Target, a bacterial DUF1059 domain-containing protein: MASKPYKQLGCLDVDPKGGCAFQVRAETEDEVLRLTGEHAKLCHKLTAIPPEMAAKVKAAIKTVSVEA

Starting antibody Fv, each chain numbered sequentially: VH: QVQLVQSGAEVKKPGSSVKVSCKASGYTVSLWEMHWVRQAPGQGLEWIGYILAYRGETEYNQKFKDKATITADESTNTAYMELSSLRSEDTAVYYCARANFYFDYWGQGTLVTVSS VL: DIQMTQSPSTLSASVGDRVTITCSASSSVGAVHWYQQKPGKAPKLLIYTVNVLESGVPARFSGSGSGTEFTLTISSLQPDDFATYYCHQLDNNRSTFGQGTKVEVK

Predicted complex (target, then binder):
């Protein structure tokens, strides 16, 4: 069985006490960042990414292996 | 490998219109904000507006709301900006730029020259 | 709309100098972004979200600030750094730019 690397990010990775279980897994960081950004705008009503959050987001993106 | 390629330079007469294209590759244009920015000769950057096509969402700088119309075509992965009633002061380089909270990729720019 | 005012408009400097550019917002903004532009070229993202360097940007570039006052710093100016720099805000998907700061050879 082959496994394939994916990028993953969720709200709990950035804010462990925030209570938001949203996460996304995709082939690229680009896609993960876009989908997470849209979630932040729609669900958390963010108008801009706070600087302290931007650093956490960059560091929290994981590579996970998914078995096909 | 995200790339934005704009249509070529245009020379137009006052009162006419122009439609500038911005073809995206490496991502789906309708899923990201596409902004338009102009730069008159020797001047700074001036924001025109944006489209987020999958939500049917547009916003314009008040200065340009009766001048510019921003659209996107998902089938060709291309955004457009049309400028109407051109005047000599509309002479500028026009840029498209992709955004998710900031502008990460820019097109190469399209020079629009308006002269009689 | 939020106005962004850069200072200085033009800055003459030598290679090796520490260069500081400031950007003031007319009201509080959540984040400021910085772009570098060379003649005949499109702007290029340098720093996003106040202080995060875009991939491939040299470590001599840094950003700081909050609220209404933001700063771009080049710790030791290199020949490739002579360019025009713009600050930018995009709160609520409405964009404004500073007027630009041209960094030129002394």
């Amino acid at each position: 069985m082959a496994s394939k690397p994916y990028k993953q990010l969720g709200c709990l990775d950035v804010d462990p006490k925030g209570g938001c279980a949203f996460q996304v897994r995709a082939e690229t960081e680009d896609e993960v960042l876009r989908l997470t950004g849209e979630h932040a705008k729609l669900c958390h009503k963010l108008t801009a990414i706070p600087p302290e959050m931007a650093a956490k987001v960059k560091a929290a993106i994981k590579t996970v292996s998914v078995e096909a | 490998q995200v790339q934005l390629v704009q249509s070529g330079a245009e020379v137009k007469k006052p009162g006419s219109s122009v439609k500038v294209s911005c073809k995206a590759s490496g991502y789906t244009v309708s899923l990201w904000e596409m902004h338009w920015v102009r730069q008159a000769p020797g001047q700074g950057l001036e924001w025109i507006g944006y489209i987020l096509a999958y939500r049917g969402e547009t916003e314009y700088n008040q200065k340009f709301k009766d001048k510019a119309t921003i659209t996107a075509d998902e089938s060709t992965n291309t955004a457009y900006m049309e400028l109407s009633s051109l005047r000599s002061e509309d002479t500028a380089v026009y840029y498209c730029a992709r955004a998710n909270f900031y502008f990460d990729y820019w097109g190469q720019g399209t020079l629009v020259t308006v002269s009689s | 709309d939020i106005q962004m005012t850069q200072s200085p408009s033009t800055l003459s400097a030598s290679v090796g100098d520490r260069v500081t550019i400031t950007c003031s917002a007319s009201s509080s903004v959540g984040a400021v972004h910085w772009y570098q532009q060379k003649p005949g070229k499109a702007p290029k993202l340098l720093i996003y979200t106040v202080n995060v360097l875009e991939s491939g940007v040299p470590a001599r570039f840094s950003g700081s600030g909050s609220g209404t006052e933001f700063t771009l710093t080049i710790s030791s100016l290199q020949p490739d750094d002579f360019a025009t720099y713009y600050c930018h805000q995009l709160d609520n998907n409405r964009s404004t730019f500073g007027q630009g700061t041209k960094v030129e050879v002394k």

All structures and binding outcomes here are computed predictions, and none has been measured.

Round 1. What do heavy-chain Y54R and light-chain T49H do to target engagement? The tyrosine hydrogen-bonds to target E38, and the threonine rests against target I49, P51 and A54.

Result: Predicted engagement is much weaker, with no reliable binding geometry, so the starting design remains the current lead. Arginine could complement the glutamate's charge, but may not replace the ring's packing.

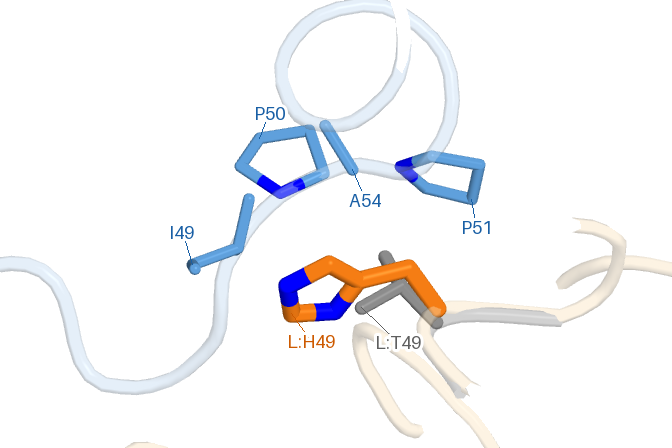
Light-chain T49H, overlaid on the earlier pose, near target I49, P50, P51 and A54 (old side chain gray, new orange, target blue). These views use one predicted model apiece and draw its polar contacts as dashes; some don't hold up in repeat predictions, and the text doesn't count them.

Round 2. Would heavy-chain F101Y with light-chain D91V give a better binder? The CDR-H3 phenylalanine nestles against target G37, K41, A48 and I49, while the aspartate grazes target T47 and A48.

Result: No, a far worse predicted binder that cannot be confidently placed. The phenylalanine's site may lack room for a hydroxyl.

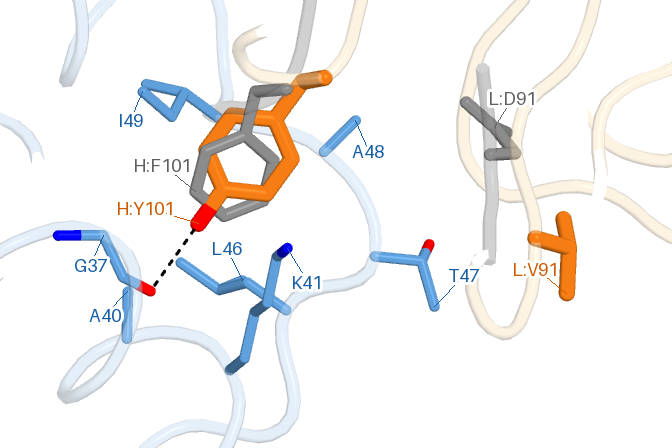
Heavy-chain F101Y and light-chain D91V with target G37, K41 and L46 through I49.

Round 3. How does binding fare with light-chain L90H and N92L in CDR-L3? The leucine brushes target T47, which the asparagine holds through packing and a backbone-to-backbone hydrogen bond.

Result: Modelled binding is badly impaired, and the pose is uncertain. Backbone bonds need no particular side chain, so a change in loop shape may be responsible.

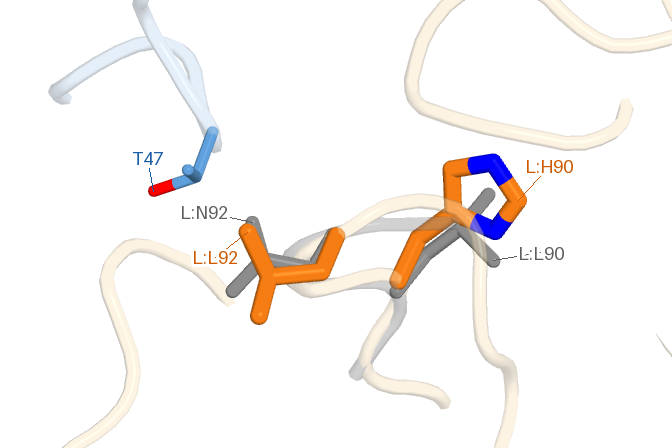
Light-chain L90H and N92L beside target T47.

Round 4. What follows from heavy-chain N100Q and F101Y? The asparagine hydrogen-bonds to the backbone of target L33 and leans on target R34, beside the phenylalanine's site around target G37.

Result: Much weaker engagement is expected, with no dependable pose. Both pairs containing F101Y fare poorly, casting suspicion on it without isolating it.

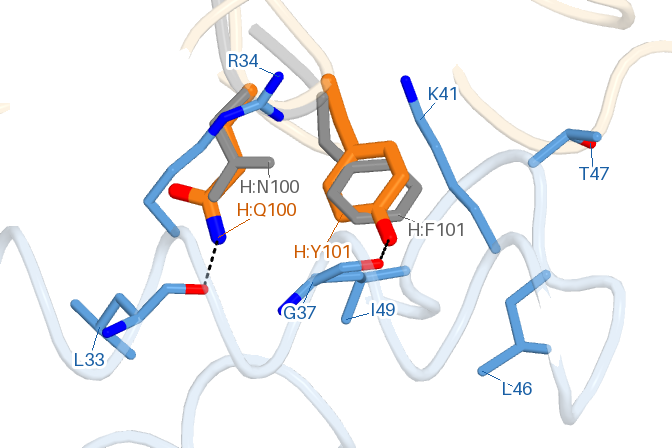
Heavy-chain N100Q and F101Y with target L33, R34, G37 and K41.

Round 5. Would heavy-chain R55M and light-chain V50Y improve on the current lead? The arginine forms a salt bridge with target E38 and touches target L42. The valine meets target P51.

Result: No, the predicted binder is far worse and finds no convincing placement. Methionine cannot form the salt bridge, and tyrosine may crowd the proline.

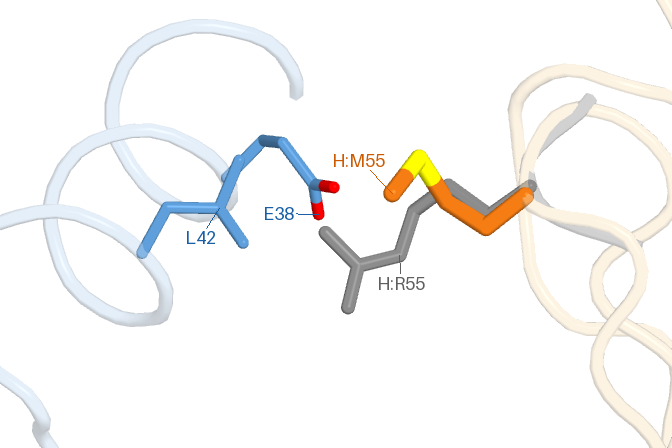
Heavy-chain R55M, overlaid on the earlier pose, near target E38 and L42.

Round 6. What is the binding outcome of heavy-chain L31R and light-chain T49Y? The leucine's backbone hydrogen-bonds to target R34, and the threonine contacts target I49, P51 and A54.

Result: Computed binding is severely impaired, leaving the geometry unresolved. The new arginine may repel target R34, or the tyrosine may be too bulky.

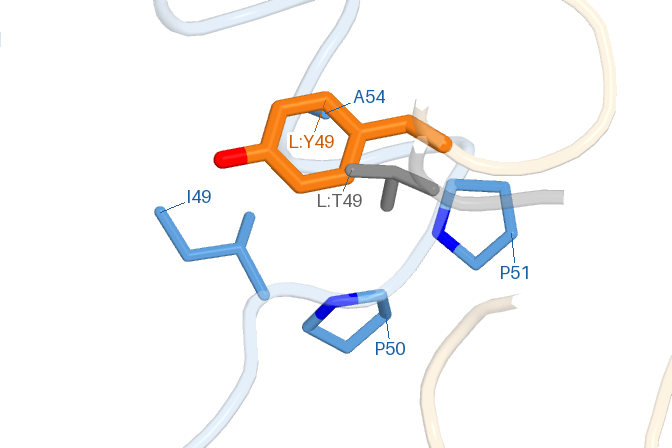
Light-chain T49Y with target I49, P50, P51 and A54.

Round 7. How does engagement respond to heavy-chain R55V and light-chain N93S? The arginine pairs with target E38 and lies against target L42, while the asparagine hydrogen-bonds to target K41.

Result: Predicted engagement falls sharply, without a trustworthy pose. Both neutral replacements for the arginine accompany losses, suggesting that its charge matters.

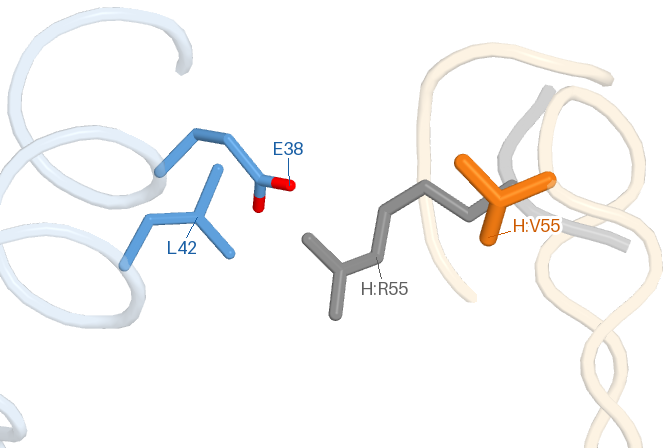
Heavy-chain R55V, overlaid on the earlier pose, near target E38 and L42.

Round 8. Would light-chain T49S and D91Q make a better binder? The CDR-L2 threonine sits against target I49, P51 and A54, and the CDR-L3 aspartate only skims target T47 and A48.

Result: Yes, a far better predicted binder, which becomes the current lead. Serine hydrogen-bonds to the backbone of target I49, and glutamine settles against target T47. Light-chain N92 and N93 lose their hydrogen bonds to target T47 and K41, respectively. Shedding a methyl group may let the hydroxyl approach the backbone, while glutamine adds reach without charge, but neither mutation can be credited alone.

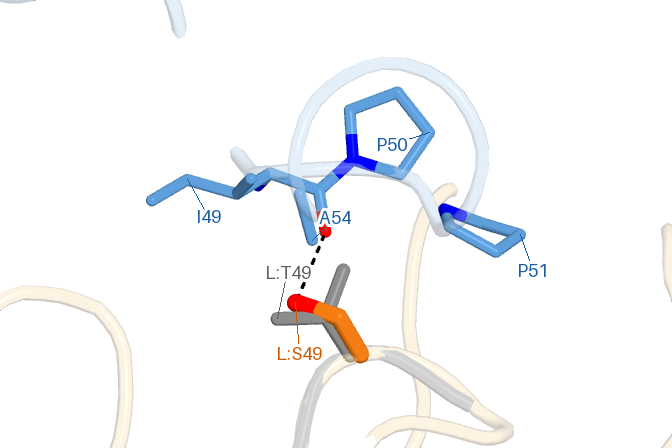
Light-chain T49S with target I49, P50, P51 and A54.

Round 9. How does binding change with heavy-chain R98N and light-chain N51L? The arginine makes a salt bridge with target D30, and the light-chain asparagine lightly touches target P51.

Result: Modelled binding is greatly impaired, with no reliable placement. Losing the positive charge may leave heavy-chain D104 and target D30 repelling each other unopposed.

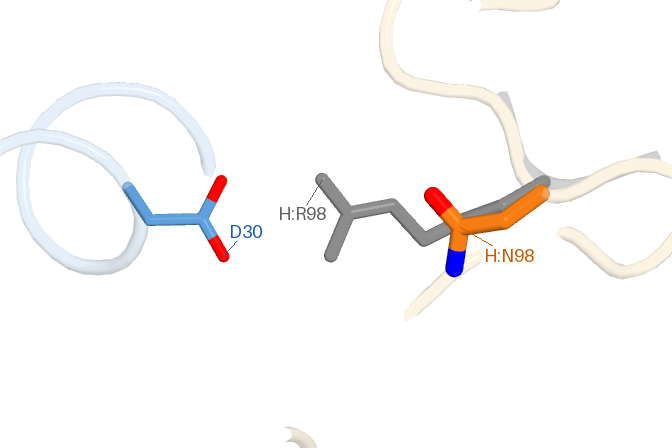
Heavy-chain R98N, overlaid on the earlier pose, near target D30.

Round 10. What do heavy-chain L31A and light-chain Q91L mean for engagement? The heavy-chain leucine bonds to target R34 through its backbone, and the glutamine rests on target T47.

Result: Expected engagement is much weaker and the pose doubtful. As with D91V, a hydrophobic residue at light-chain 91 accompanies a loss, hinting at a polar preference.

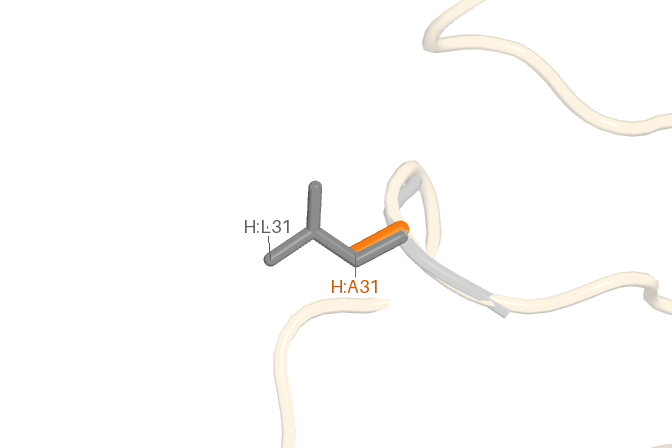
Heavy-chain L31A, overlaid on the earlier pose, with no target residue close enough to draw.

Round 11. Would light-chain V52I and N93R outperform the current lead? The valine just reaches target A54 and K58, and the asparagine now only grazes target K41.

Result: No, a far worse binder is predicted. Isoleucine contacts target A55, and arginine forms a salt bridge with target E38 but lies near the positive target K41. Heavy-chain N100 loses its hydrogen bond and packing with target R34. Repulsion and lost contacts plausibly outweigh the gains.

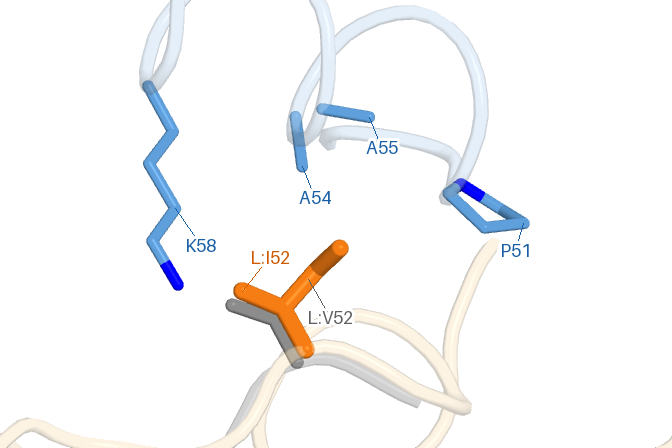
Light-chain V52I with target P51, A54, A55 and K58.

Round 12. How does binding fare with light-chain G30V and V52M? The CDR-L1 glycine skims the target loop from A48 to P51, and the CDR-L2 valine brushes target A54 and K58.

Result: Predicted binding improves, and both mutations join the current lead. The new valine fits against target A48 and P50, while methionine lies along target A54, A55 and K58. Either or both may help by filling loose space with nonpolar surface.

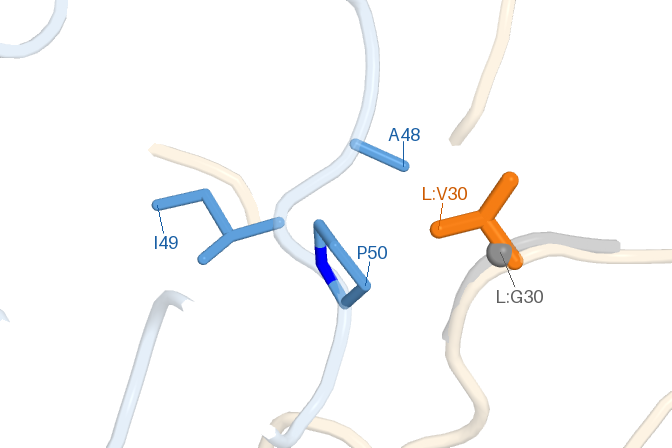
Light-chain G30V with target A48, I49 and P50.

Round 13. What happens to engagement with heavy-chain N100I and light-chain S49T? The asparagine hydrogen-bonds to target R34 and the backbone of target L33, and the serine to the backbone of target I49.

Result: Computed engagement is much weaker. Isoleucine contacts target R34, G37, E38 and K41, with a backbone hydrogen bond to that lysine, and threonine meets target P51 and A54. Heavy-chain R55 gains packing with target L42, while heavy-chain Y54 loses it with target E38. The new contacts apparently cannot replace the original hydrogen bonds.

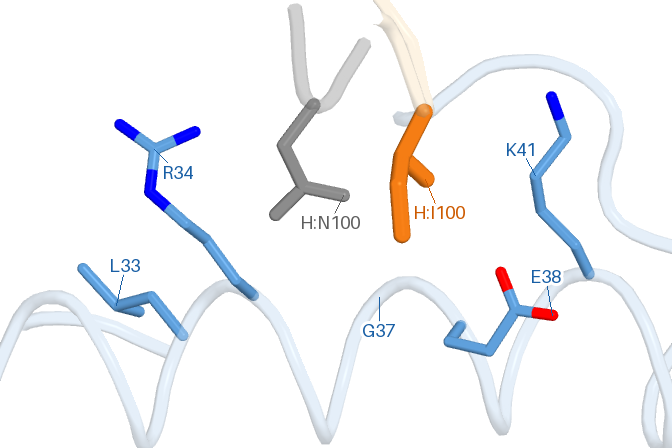
Heavy-chain N100I with target L33, R34, G37, E38 and K41.

Round 14. Would heavy-chain L31Y and light-chain M52V give a better binder? The leucine's backbone bonds to target R34, and the methionine spans target A54, A55 and K58.

Result: No, the modelled binder is far worse and lacks a credible pose. Returning to valine probably sacrifices reach, though the tyrosine could also contribute.

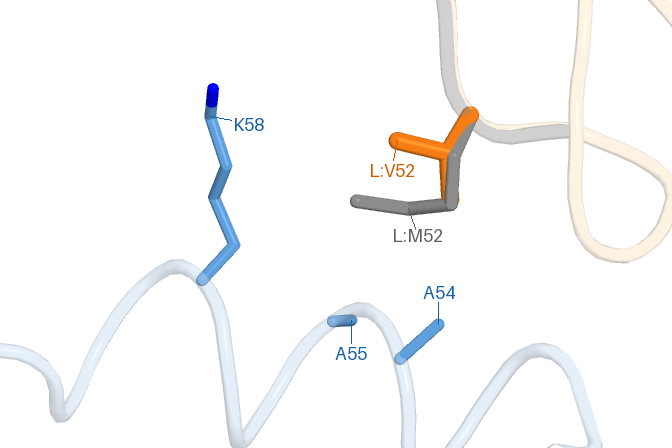
Light-chain M52V, overlaid on the earlier pose, near target A54, A55 and K58.

Round 15. What is the binding outcome of heavy-chain Y27L and light-chain Y48S? The first tyrosine has no consistent target contact, and the second, in the framework, grazes target A54 and K58.

Result: Predicted binding is badly impaired. Neither replacement steadily touches the target, and heavy-chain N100 loses its hold on target L33 and R34. Their own contacts do not explain this, but the tyrosines may support the binding loops.

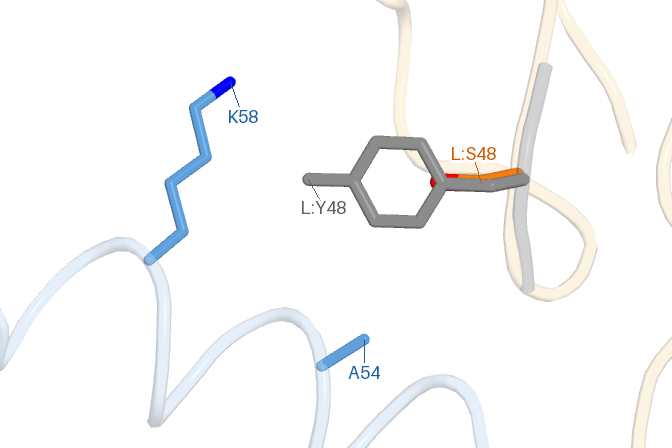
Light-chain Y48S with target A54 and K58.

Round 16. How do light-chain S49Y and N51Y affect engagement? The serine hydrogen-bonds to the backbone of target I49, and the asparagine scarcely reaches target P51.

Result: Much weaker engagement is expected. Light-chain Y49 covers target I49, P51 and A54, and light-chain Y51 rests on target P51 and hydrogen-bonds to its backbone. However, the serine's bond disappears and light-chain Q91 loses its packing with target T47, suggesting that the rings disturb the fit.

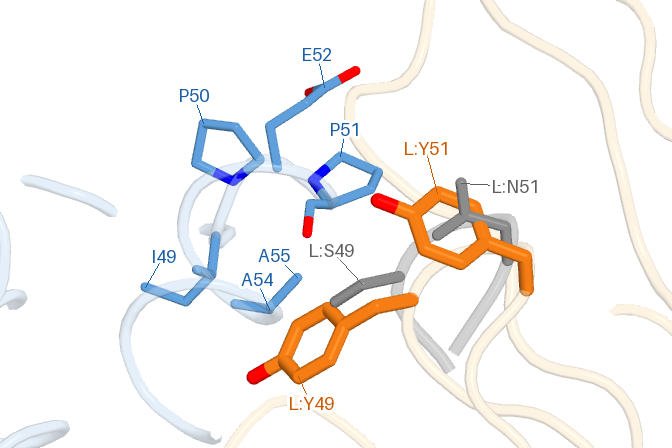
Light-chain S49Y and N51Y with target I49 through E52, A54 and A55.

The best design overall comes from round 12, carries light-chain G30V, T49S, V52M and D91Q, and is predicted to bind far better than the start, with a confidently modelled interface.

Final design: VH: QVQLVQSGAEVKKPGSSVKVSCKASGYTVSLWEMHWVRQAPGQGLEWIGYILAYRGETEYNQKFKDKATITADESTNTAYMELSSLRSEDTAVYYCARANFYFDYWGQGTLVTVSS VL: DIQMTQSPSTLSASVGDRVTITCSASSSVVAVHWYQQKPGKAPKLLIYSVNMLESGVPARFSGSGSGTEFTLTISSLQPDDFATYYCHQLQNNRSTFGQGTKVEVK

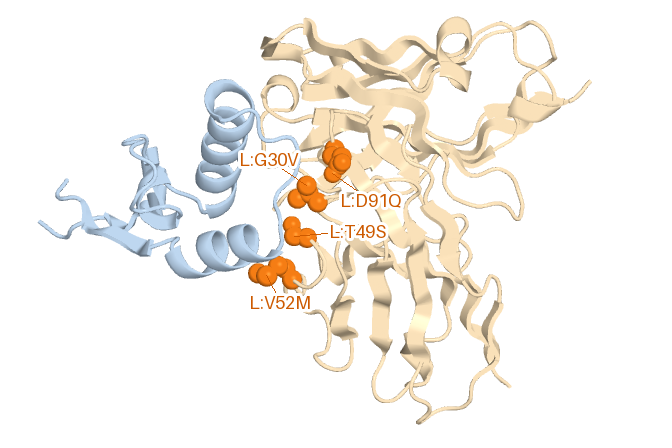
The final complex, with the target pale blue, the binder pale orange and side chains that differ from the start as orange spheres.

What does this target want from a binder?

The predictions favor keeping the heavy chain's match to the target's helical stretch from D30 to L42. Heavy-chain R98, R55 and E33 supply opposite charges for target D30, E38 and K41, respectively. Heavy-chain W32, Y54 and F101 provide aromatic packing, and the short, polar heavy-chain N100 hydrogen-bonds to target L33 and R34.

On the light chain, they favor a small hydroxyl at 49 for the backbone of target I49, a neutral polar side chain at 91 against target T47, a compact hydrophobic one at 30 beside target A48 and P50, and a long, flexible one at 52 along target A54, A55 and K58.

They disfavor bulk at light-chain 49, positive charge beside target K41, removing the heavy chain's salt bridges, trading its hydrogen bonds for nonpolar contact, and stripping out peripheral tyrosines. Because every mutation is tested in a pair, each single-position preference remains an inference.